Designing an antibody Fv against a FeoA-like domain

The target, a ferrous iron transporter FeoA-like domain-containing protein from a marine sediment metagenome: MTIDQLQSGQQGIITKVNCSDDWIQRLMVLGLVEGARVEYVGAAIGGDPIEIKLFGAPMSIQRKHAGKFFVNEIQN

The starting antibody Fv: VH: QVQLQESGAEVMKPGASVKISCKATGYSLTNDYIEWMKQRPGGGLEYIGEIDTFDGFTYYNEKFKGKATFTADTSSNTAYMQLSSLTSEDSAVYYCARLGKEGTYWGQGTTLTVSS VL: DIELTQSPATLSVTPGDSVSLSCRASQSISDYLHWYQQKSHEPPRLLIKYTSTSMSGIPSRFSGSGSGTDFTLSINSVETEDFGMYFCGQDFKEPDTFGGGTKLEIK

Structure prediction before any mutation:
Amino acid sequence: MTIDQLQSGQQGIITKVNCSDDWIQRLMVLGLVEGARVEYVGAAIGGDPIEIKLFGAPMSIQRKHAGKFFVNEIQN
Amino acid sequence: QVQLQESGAEVMKPGASVKISCKATGYSLTNDYIEWMKQRPGGGLEYIGEIDTFDGFTYYNEKFKGKATFTADTSSNTAYMQLSSLTSEDSAVYYCARLGKEGTYWGQGTTLTVSS
Amino acid sequence: DIELTQSPATLSVTPGDSVSLSCRASQSISDYLHWYQQKSHEPPRLLIKYTSTSMSGIPSRFSGSGSGTDFTLSINSVETEDFGMYFCGQDFKEPDTFGGGTKLEIK
Repeated sequence: MTIDQLQSGQQGIITKVNCSDDWIQRLMVLGLVEGARVEYVGAAIGGDPIEIKLFGAPMSIQRKHAGKFFVNEIQN
Repeated sequence: QVQLQESGAEVMKPGASVKISCKATGYSLTNDYIEWMKQRPGGGLEYIGEIDTFDGFTYYNEKFKGKATFTADTSSNTAYMQLSSLTSEDSAVYYCARLGKEGTYWGQGTTLTVSS
Repeated sequence: DIELTQSPATLSVTPGDSVSLSCRASQSISDYLHWYQQKSHEPPRLLIKYTSTSMSGIPSRFSGSGSGTDFTLSINSVETEDFGMYFCGQDFKEPDTFGGGTKLEIK
């Protein structure tokens, strides 16, 4: 599953990044890399952009970019 | 109310440069994505690229690299697109659009006419 | 670049007819297909995002379907205000691209 497929309050650990362009590489530089823990916070009306937490810091990300980050959901 | 207001129509000579503005009202232009599109007579839309207004990171369609330059000034709540080395092929309507938490909005369009 | 092919180029109908507009992608774009309406001298208006998600305020007679490479915009019982141009657009892979459009006109 990908980051944009998470629901509010769900967390995941990034397992794969489909690096296809400079936009994705920028997000990886910001910390969206394999092994990183993310929390899905919410989405705007229409489902885009989405808000996540990365290392506790809020970040907005477009759904088209979030769909390039594969995650394993953390069960609680 | 949330709105994008573009600068007015421009008539330019070949070889000139033009700077089109896109002013946001009703919200602050921070942590947003502003896209720019071109529409020539006869209808087709072309994606020029986009800018993340948070840090100024830009993406350009390869077709428009060297033609278009994006900037944003969050203090004036305005994004800009500069088009350089104008030719008649640049005559079009140019739109800005925002993608953010509050949905998607389009500017009214800026008509550019490049003629000798 | 991902090419989007819209068909038909022109669709002539009488108000009350139901119609389907086609958009075909040159490669899979998952569900990253959006539909826009553009009336004369106006900017495009986003109708449907991500194949089937209707934007706020869009009449229920508009619906989207499809996946992968084949997408459809359906208008159930066309109204006179629906005449104009319809574009599909994709943002699955940059650069974002648009179809050539379908003109919906009165018969």

The site includes W23 and R26 on one helix, S60 on a strand, Q62 in a loop, and R63, K64 and K68 on a second helix. It combines exposed aromatic surface with several positive charges. Target residues carry no prefix, while H: and L: mark the binder's heavy and light chains, each numbered sequentially. All structures and binding effects here are computed, not measured. Each trial is compared with the parent sequence, meaning the best design up to that point.

Trial 1 makes three mutations: Y to F at position H:33, E to L at H:50 and D to Y at H:52. H:Y33 lies against W23 and Q62 and hydrogen bonds to the S60 backbone, H:E50 pairs with K64, and H:D52 contacts W23 and pairs with R26. The predicted interface is likely worse than the parent's, and the variant has no reliable placement. Losing a hydroxyl and two salt bridges together is a plausible cause.

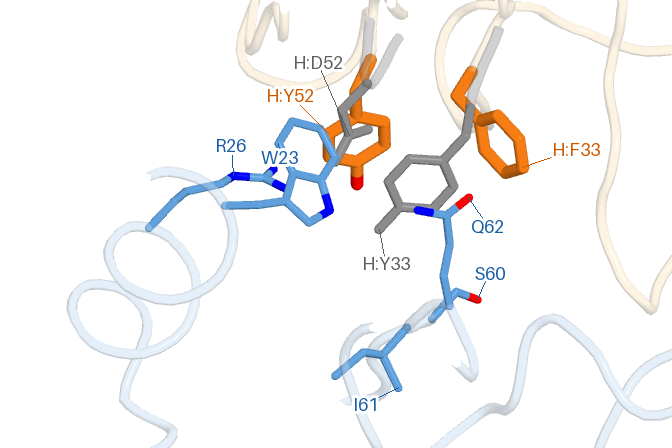
The H:33 and H:52 mutations overlaid on the parent pose near W23, R26, S60 and Q62, with old side chains gray, new ones orange and target residues blue. Each close-up shows one of several predicted models, with close polar atoms joined by dashes; the text goes by what most predictions agree on, which may be fewer bonds.

Trial 2 changes N to D at H:31, which grazes S60, and D to E at L:96, which forms a salt bridge with K64. For this binder, the pair is predicted to be roughly binding-neutral and is not kept. Both contacts persist, suggesting that the flexible lysine accepts either length of acid.

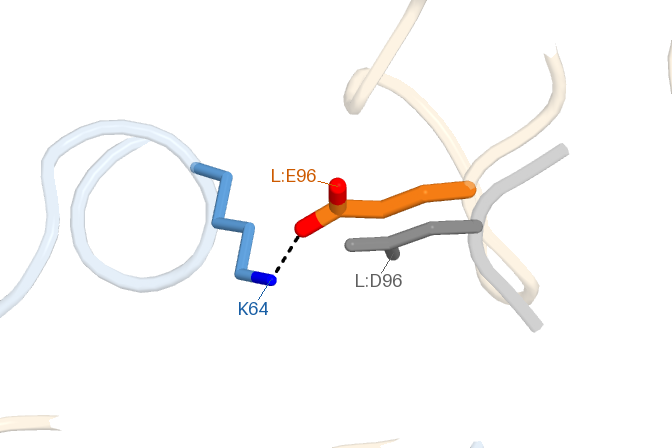
D to E at L:96, with target K64.

Trial 3 changes Y to L at H:33, D to F at H:52 and T to I at H:58. The first two both contact W23, with polar bonds to S60 and R26 respectively, while H:T58 has no consistent partner. Introducing these mutations is expected to lower binding. The pose becomes uncertain, perhaps because hydrophobic side chains cannot replace those bonds.

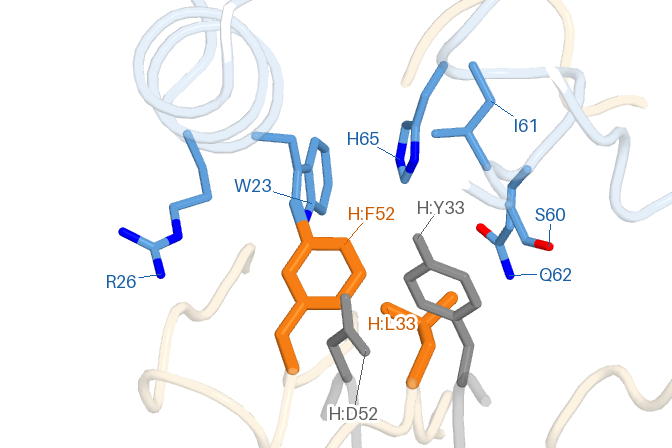
Y to L at H:33 and D to F at H:52, near W23, R26, S60 and Q62.

Trial 4 changes G to R at H:100, which brushes D48, and Y to M at L:32, which lightly contacts D4, R63, K64 and G67. For this pair, predicted binding is lower, with no dependable pose. Arginine may crowd the loop or be repelled by the basic site, though the lost ring could also matter.

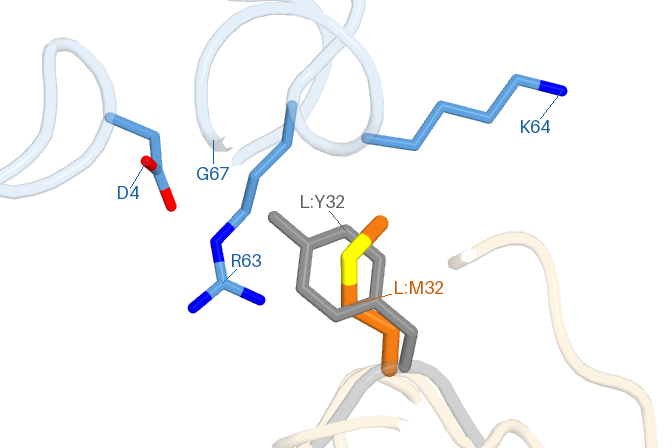
Y to M at L:32, overlaid on the parent pose near D4, R63, K64 and G67.

Trial 5 changes D to A at H:55, a salt-bridge partner of R26, and D to T at L:91, which rests against K64. The result is modelled as a looser binder than the parent sequence, without a settled position. Removing two acids from beside basic residues probably weakens the charge match.

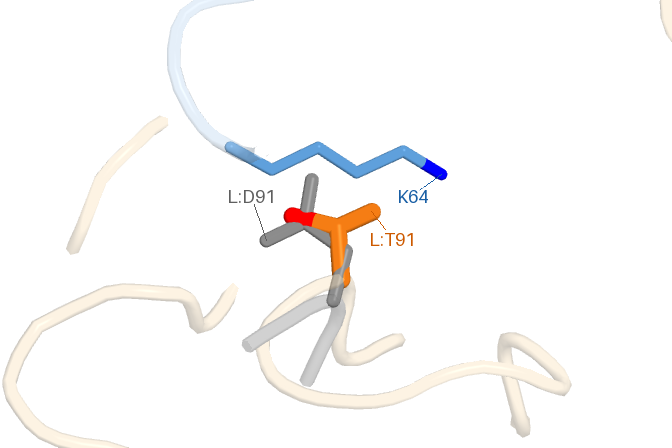
D to T at L:91, with target K64.

Trial 6 changes N to S at H:31 and G to L at H:100, which only skim S60 and D48 respectively. If you make these mutations, predicted binding goes down and the pose is unresolved. Such faint contacts explain little, but CDR-H3 may need glycine's small size or flexibility.

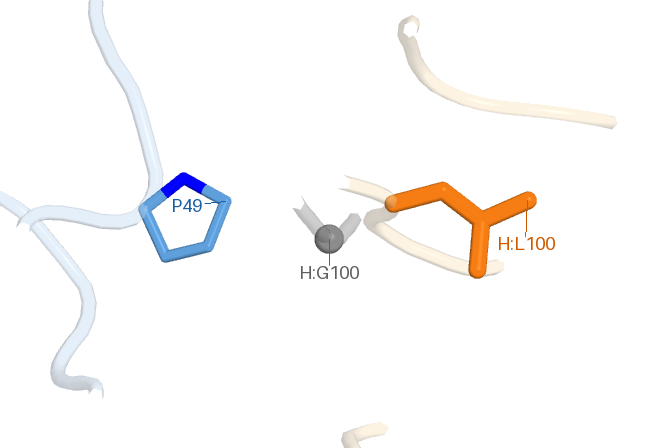
G to L at H:100, with target P49.

Trial 7 changes F to A at H:57, which lies against W23 and R26, and E to Y at L:94, which sits near the similarly charged D21. The computed interface is likely worse than the parent's, and no trustworthy pose emerges. Any relief of repulsion may be outweighed by losing the ring at H:57.

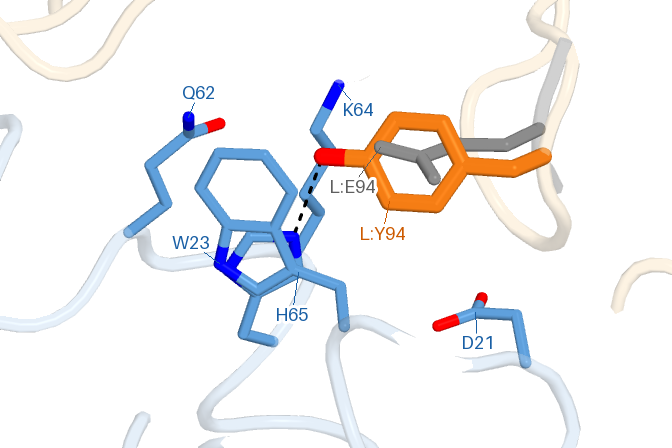
E to Y at L:94, near D21, W23 and K64.

Trial 8 changes Y to A at H:33, the residue spanning W23, S60 and Q62, and D to N at H:55, which pairs with R26. The combination is predicted to hinder binding and leaves the placement in doubt. Alanine gives up the ring and asparagine the charge, and either could be responsible.

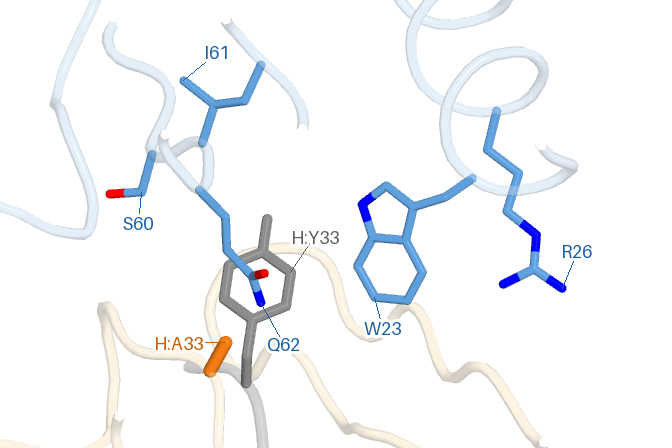
Y to A at H:33, near W23, S60 and Q62.

Trial 9 changes S to T at H:28 and E to Y at H:102, neither of which holds a regular target contact. Introducing them is expected to lower binding. The variant has no convincing pose, which the parent's contacts do not explain.

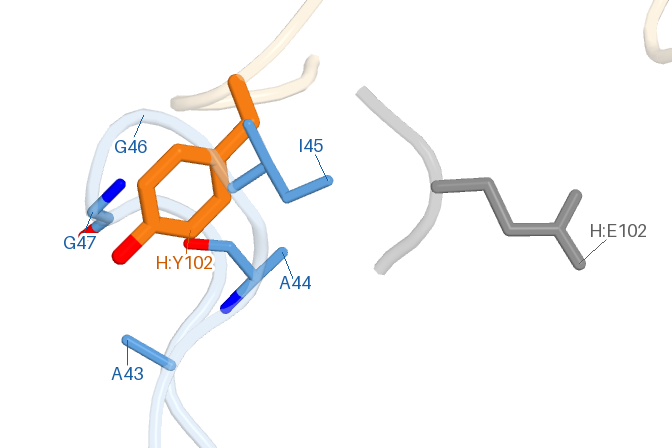
E to Y at H:102, overlaid on the parent pose near target residues A43 to G47.

Trial 10 changes N to Q at H:31, at the margin of S60, and F to L at H:57, against W23 and R26. For these mutations, modelled binding is lower and the pose unreliable. A flat ring may suit tryptophan and arginine better than a branched side chain does, consistent with trial 7.

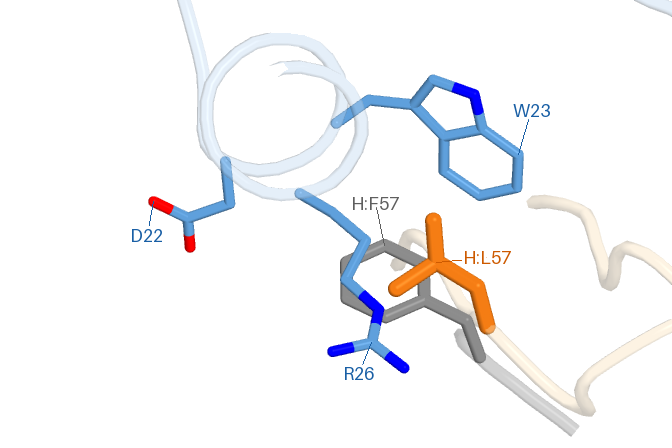
F to L at H:57, near D22, W23 and R26.

Trial 11 changes Y to H at L:50, which rests on R63, and T to A at L:51, which has no regular partner. The result is predicted to be a much tighter binder and becomes the parent sequence. Neither new residue holds a contact, but H:Y27 now meets I45, H:L99 meets K64 and H:K101 meets G47. Smaller side chains in CDR-L2 may let the heavy chain settle closer, though the two mutations cannot be separated.

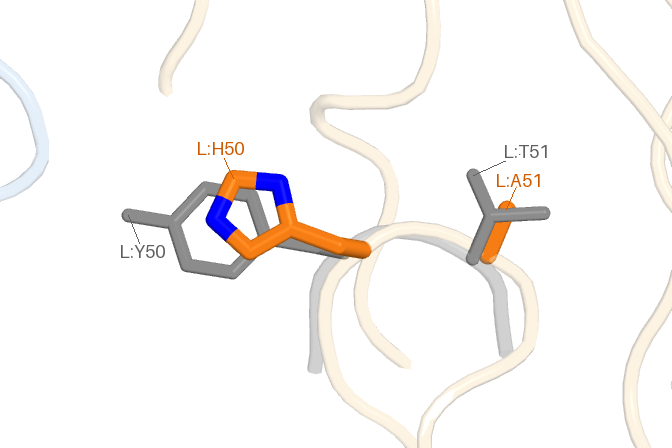
Y to H at L:50 and T to A at L:51, with the earlier binder overlaid on the new pose and no target residue close enough to draw.

Trial 12 changes Y to F at H:27, which contacts I45, and D to G at H:52, which contacts W23 and pairs with R26. With these mutations, predicted binding goes up, and both carry forward. H:F27 stays on I45, while H:G52 loses the salt bridge and only grazes W23. Elsewhere, H:N31 gains a backbone hydrogen bond to S60, H:D32 meets P49 and H:F54 meets M59. A small shift of the loops may repay the lost charge pair.

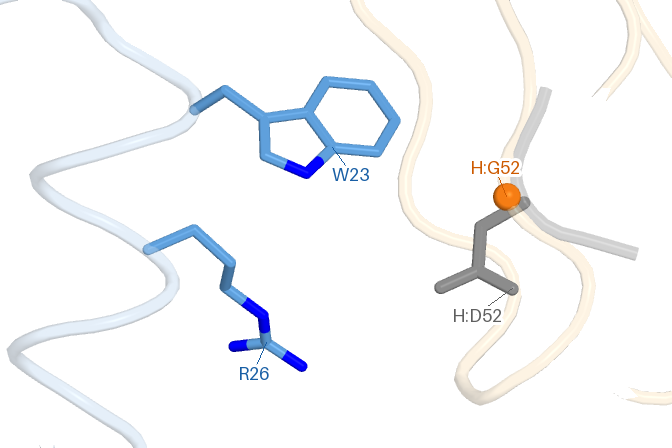
D to G at H:52, with W23 and R26.

Trial 13 changes Y to N at H:33 and D to G at L:91. In this parent H:Y33 contacts W23, P49, S60, I61 and Q62 and bonds to the S60 backbone, while L:D91 rests on K64. The predicted interface is likely far worse, with no credible pose. Asparagine is probably too small to span that patch, and glycine removes an acid beside K64.

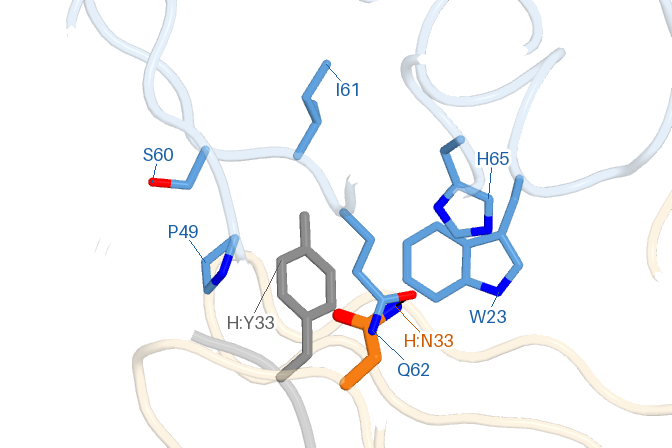
Y to N at H:33, near W23, P49 and S60 to Q62.

Trial 14 changes G to N at H:26, which brushes I45, and E to W at L:94. Although close to the acidic D21 and D22, L:E94 fits against both and makes hydrogen bonds involving backbone atoms with D21, D22 and W23. The pair is predicted to hinder binding greatly, and the placement becomes uncertain. Glutamate may cap the start of this helix, which neither tryptophan nor the earlier tyrosine would do as well. The lost glycine may also contribute.

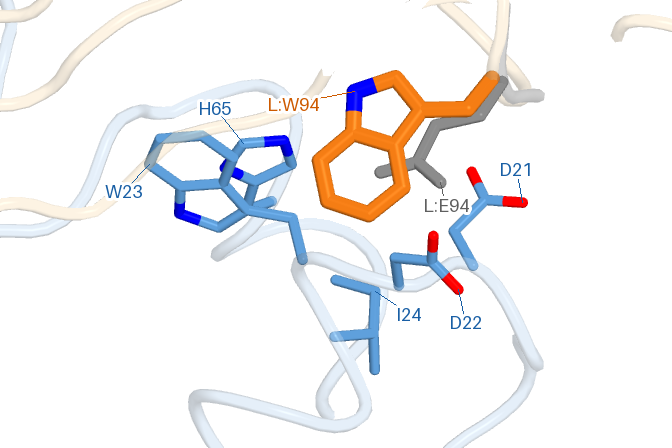
E to W at L:94, overlaid on the parent pose near D21, D22 and W23.

Trial 15 changes G to D at H:52, which grazes W23, along with I to V at L:29 and S to D at L:30, both without regular contacts. Introducing them is expected to raise binding, and the variant becomes the parent sequence. H:D52 regains its W23 contact and R26 salt bridge, L:D30 brushes N18, and L:D91 gains a backbone hydrogen bond to K68. The H:N31 bond to S60 is lost, as are the contacts of H:F54 with M59 and H:F57 with D22. The restored bridge may help, but trial 12 improved without it, so the light-chain mutations could matter as much.

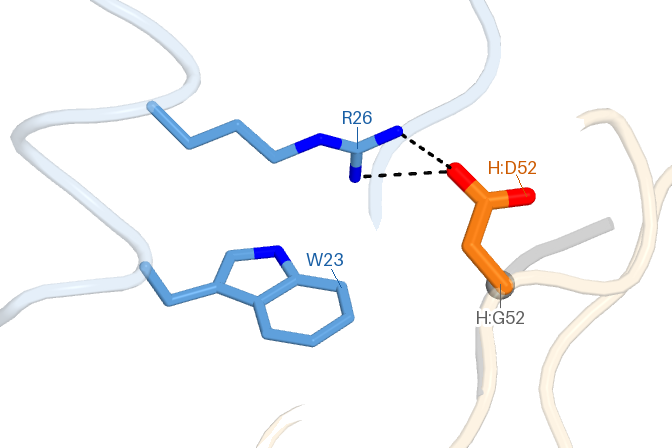
G to D at H:52, with W23 and R26.

Trial 16 changes D to T at H:32, which lies on P49, and Y to D at H:33, which still spans W23, P49 and S60 to Q62. For this pair, computed binding is far lower. H:T32 only skims P49 and Q62, and H:D33 keeps just W23 and Q62. H:E35 and H:E50 lose their hydrogen bonds to Q62, and H:R98 its packing on I45, suggesting that the mutated pair supports the surrounding interface.

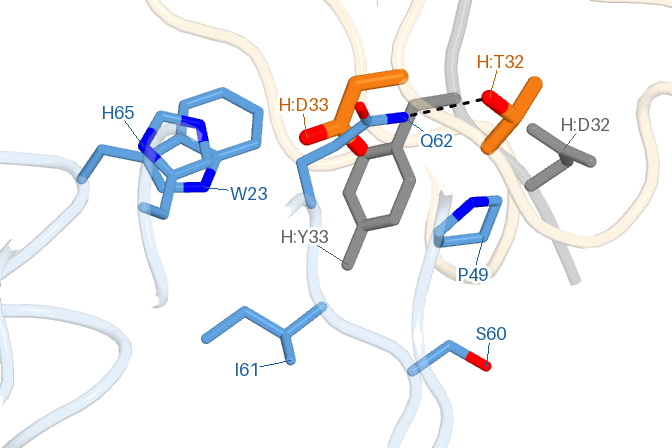
D to T at H:32 and Y to D at H:33, near W23, P49 and S60 to Q62.

The best design comes from trial 15 and is predicted, with a confident pose, to bind far better than the start. It keeps Y to F at H:27, I to V at L:29, S to D at L:30, Y to H at L:50 and T to A at L:51. Its sequence is: VH: QVQLQESGAEVMKPGASVKISCKATGFSLTNDYIEWMKQRPGGGLEYIGEIDTFDGFTYYNEKFKGKATFTADTSSNTAYMQLSSLTSEDSAVYYCARLGKEGTYWGQGTTLTVSS VL: DIELTQSPATLSVTPGDSVSLSCRASQSVDDYLHWYQQKSHEPPRLLIKHASTSMSGIPSRFSGSGSGTDFTLSINSVETEDFGMYFCGQDFKEPDTFGGGTKLEIK

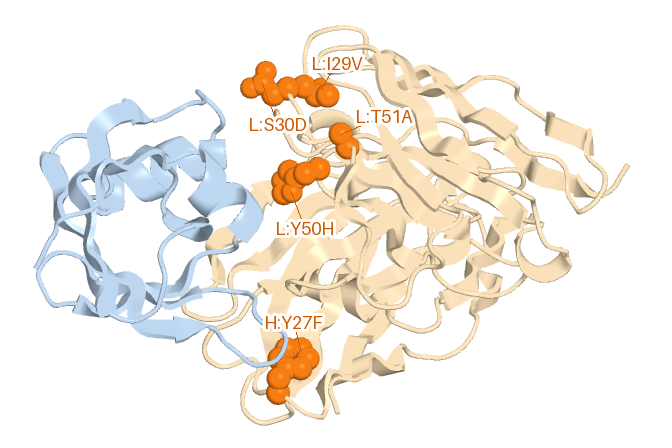
The final complex, with the target pale blue, the binder pale orange and side chains that differ from the start as orange spheres.

The predictions favor aromatic rings around W23, supplied by H:Y33, H:F57 and H:Y59. Tyrosine at H:33 also bonds to the S60 backbone, and every variant replacing it fares worse, though always alongside other mutations. They favor acids facing the target's positive charges: H:E35, H:E50 and L:D96 for K64, and H:D55 and the more dispensable H:D52 for R26. Glutamate also appears tolerated at L:96. H:R98 and H:K101 hold the I45 to D48 loop, while L:D91 and L:F92 bond to K68 through backbone atoms.

The smaller histidine and alanine pair at L:50 and L:51 is favored over the original, even though it gives up a contact. With the caveat that no mutation is tested alone, the predictions advise against stripping the rings at H:33 and H:57, neutralizing the acids facing R26 and K64, enlarging H:G100, or replacing L:E94 with an aromatic residue just because acids lie nearby.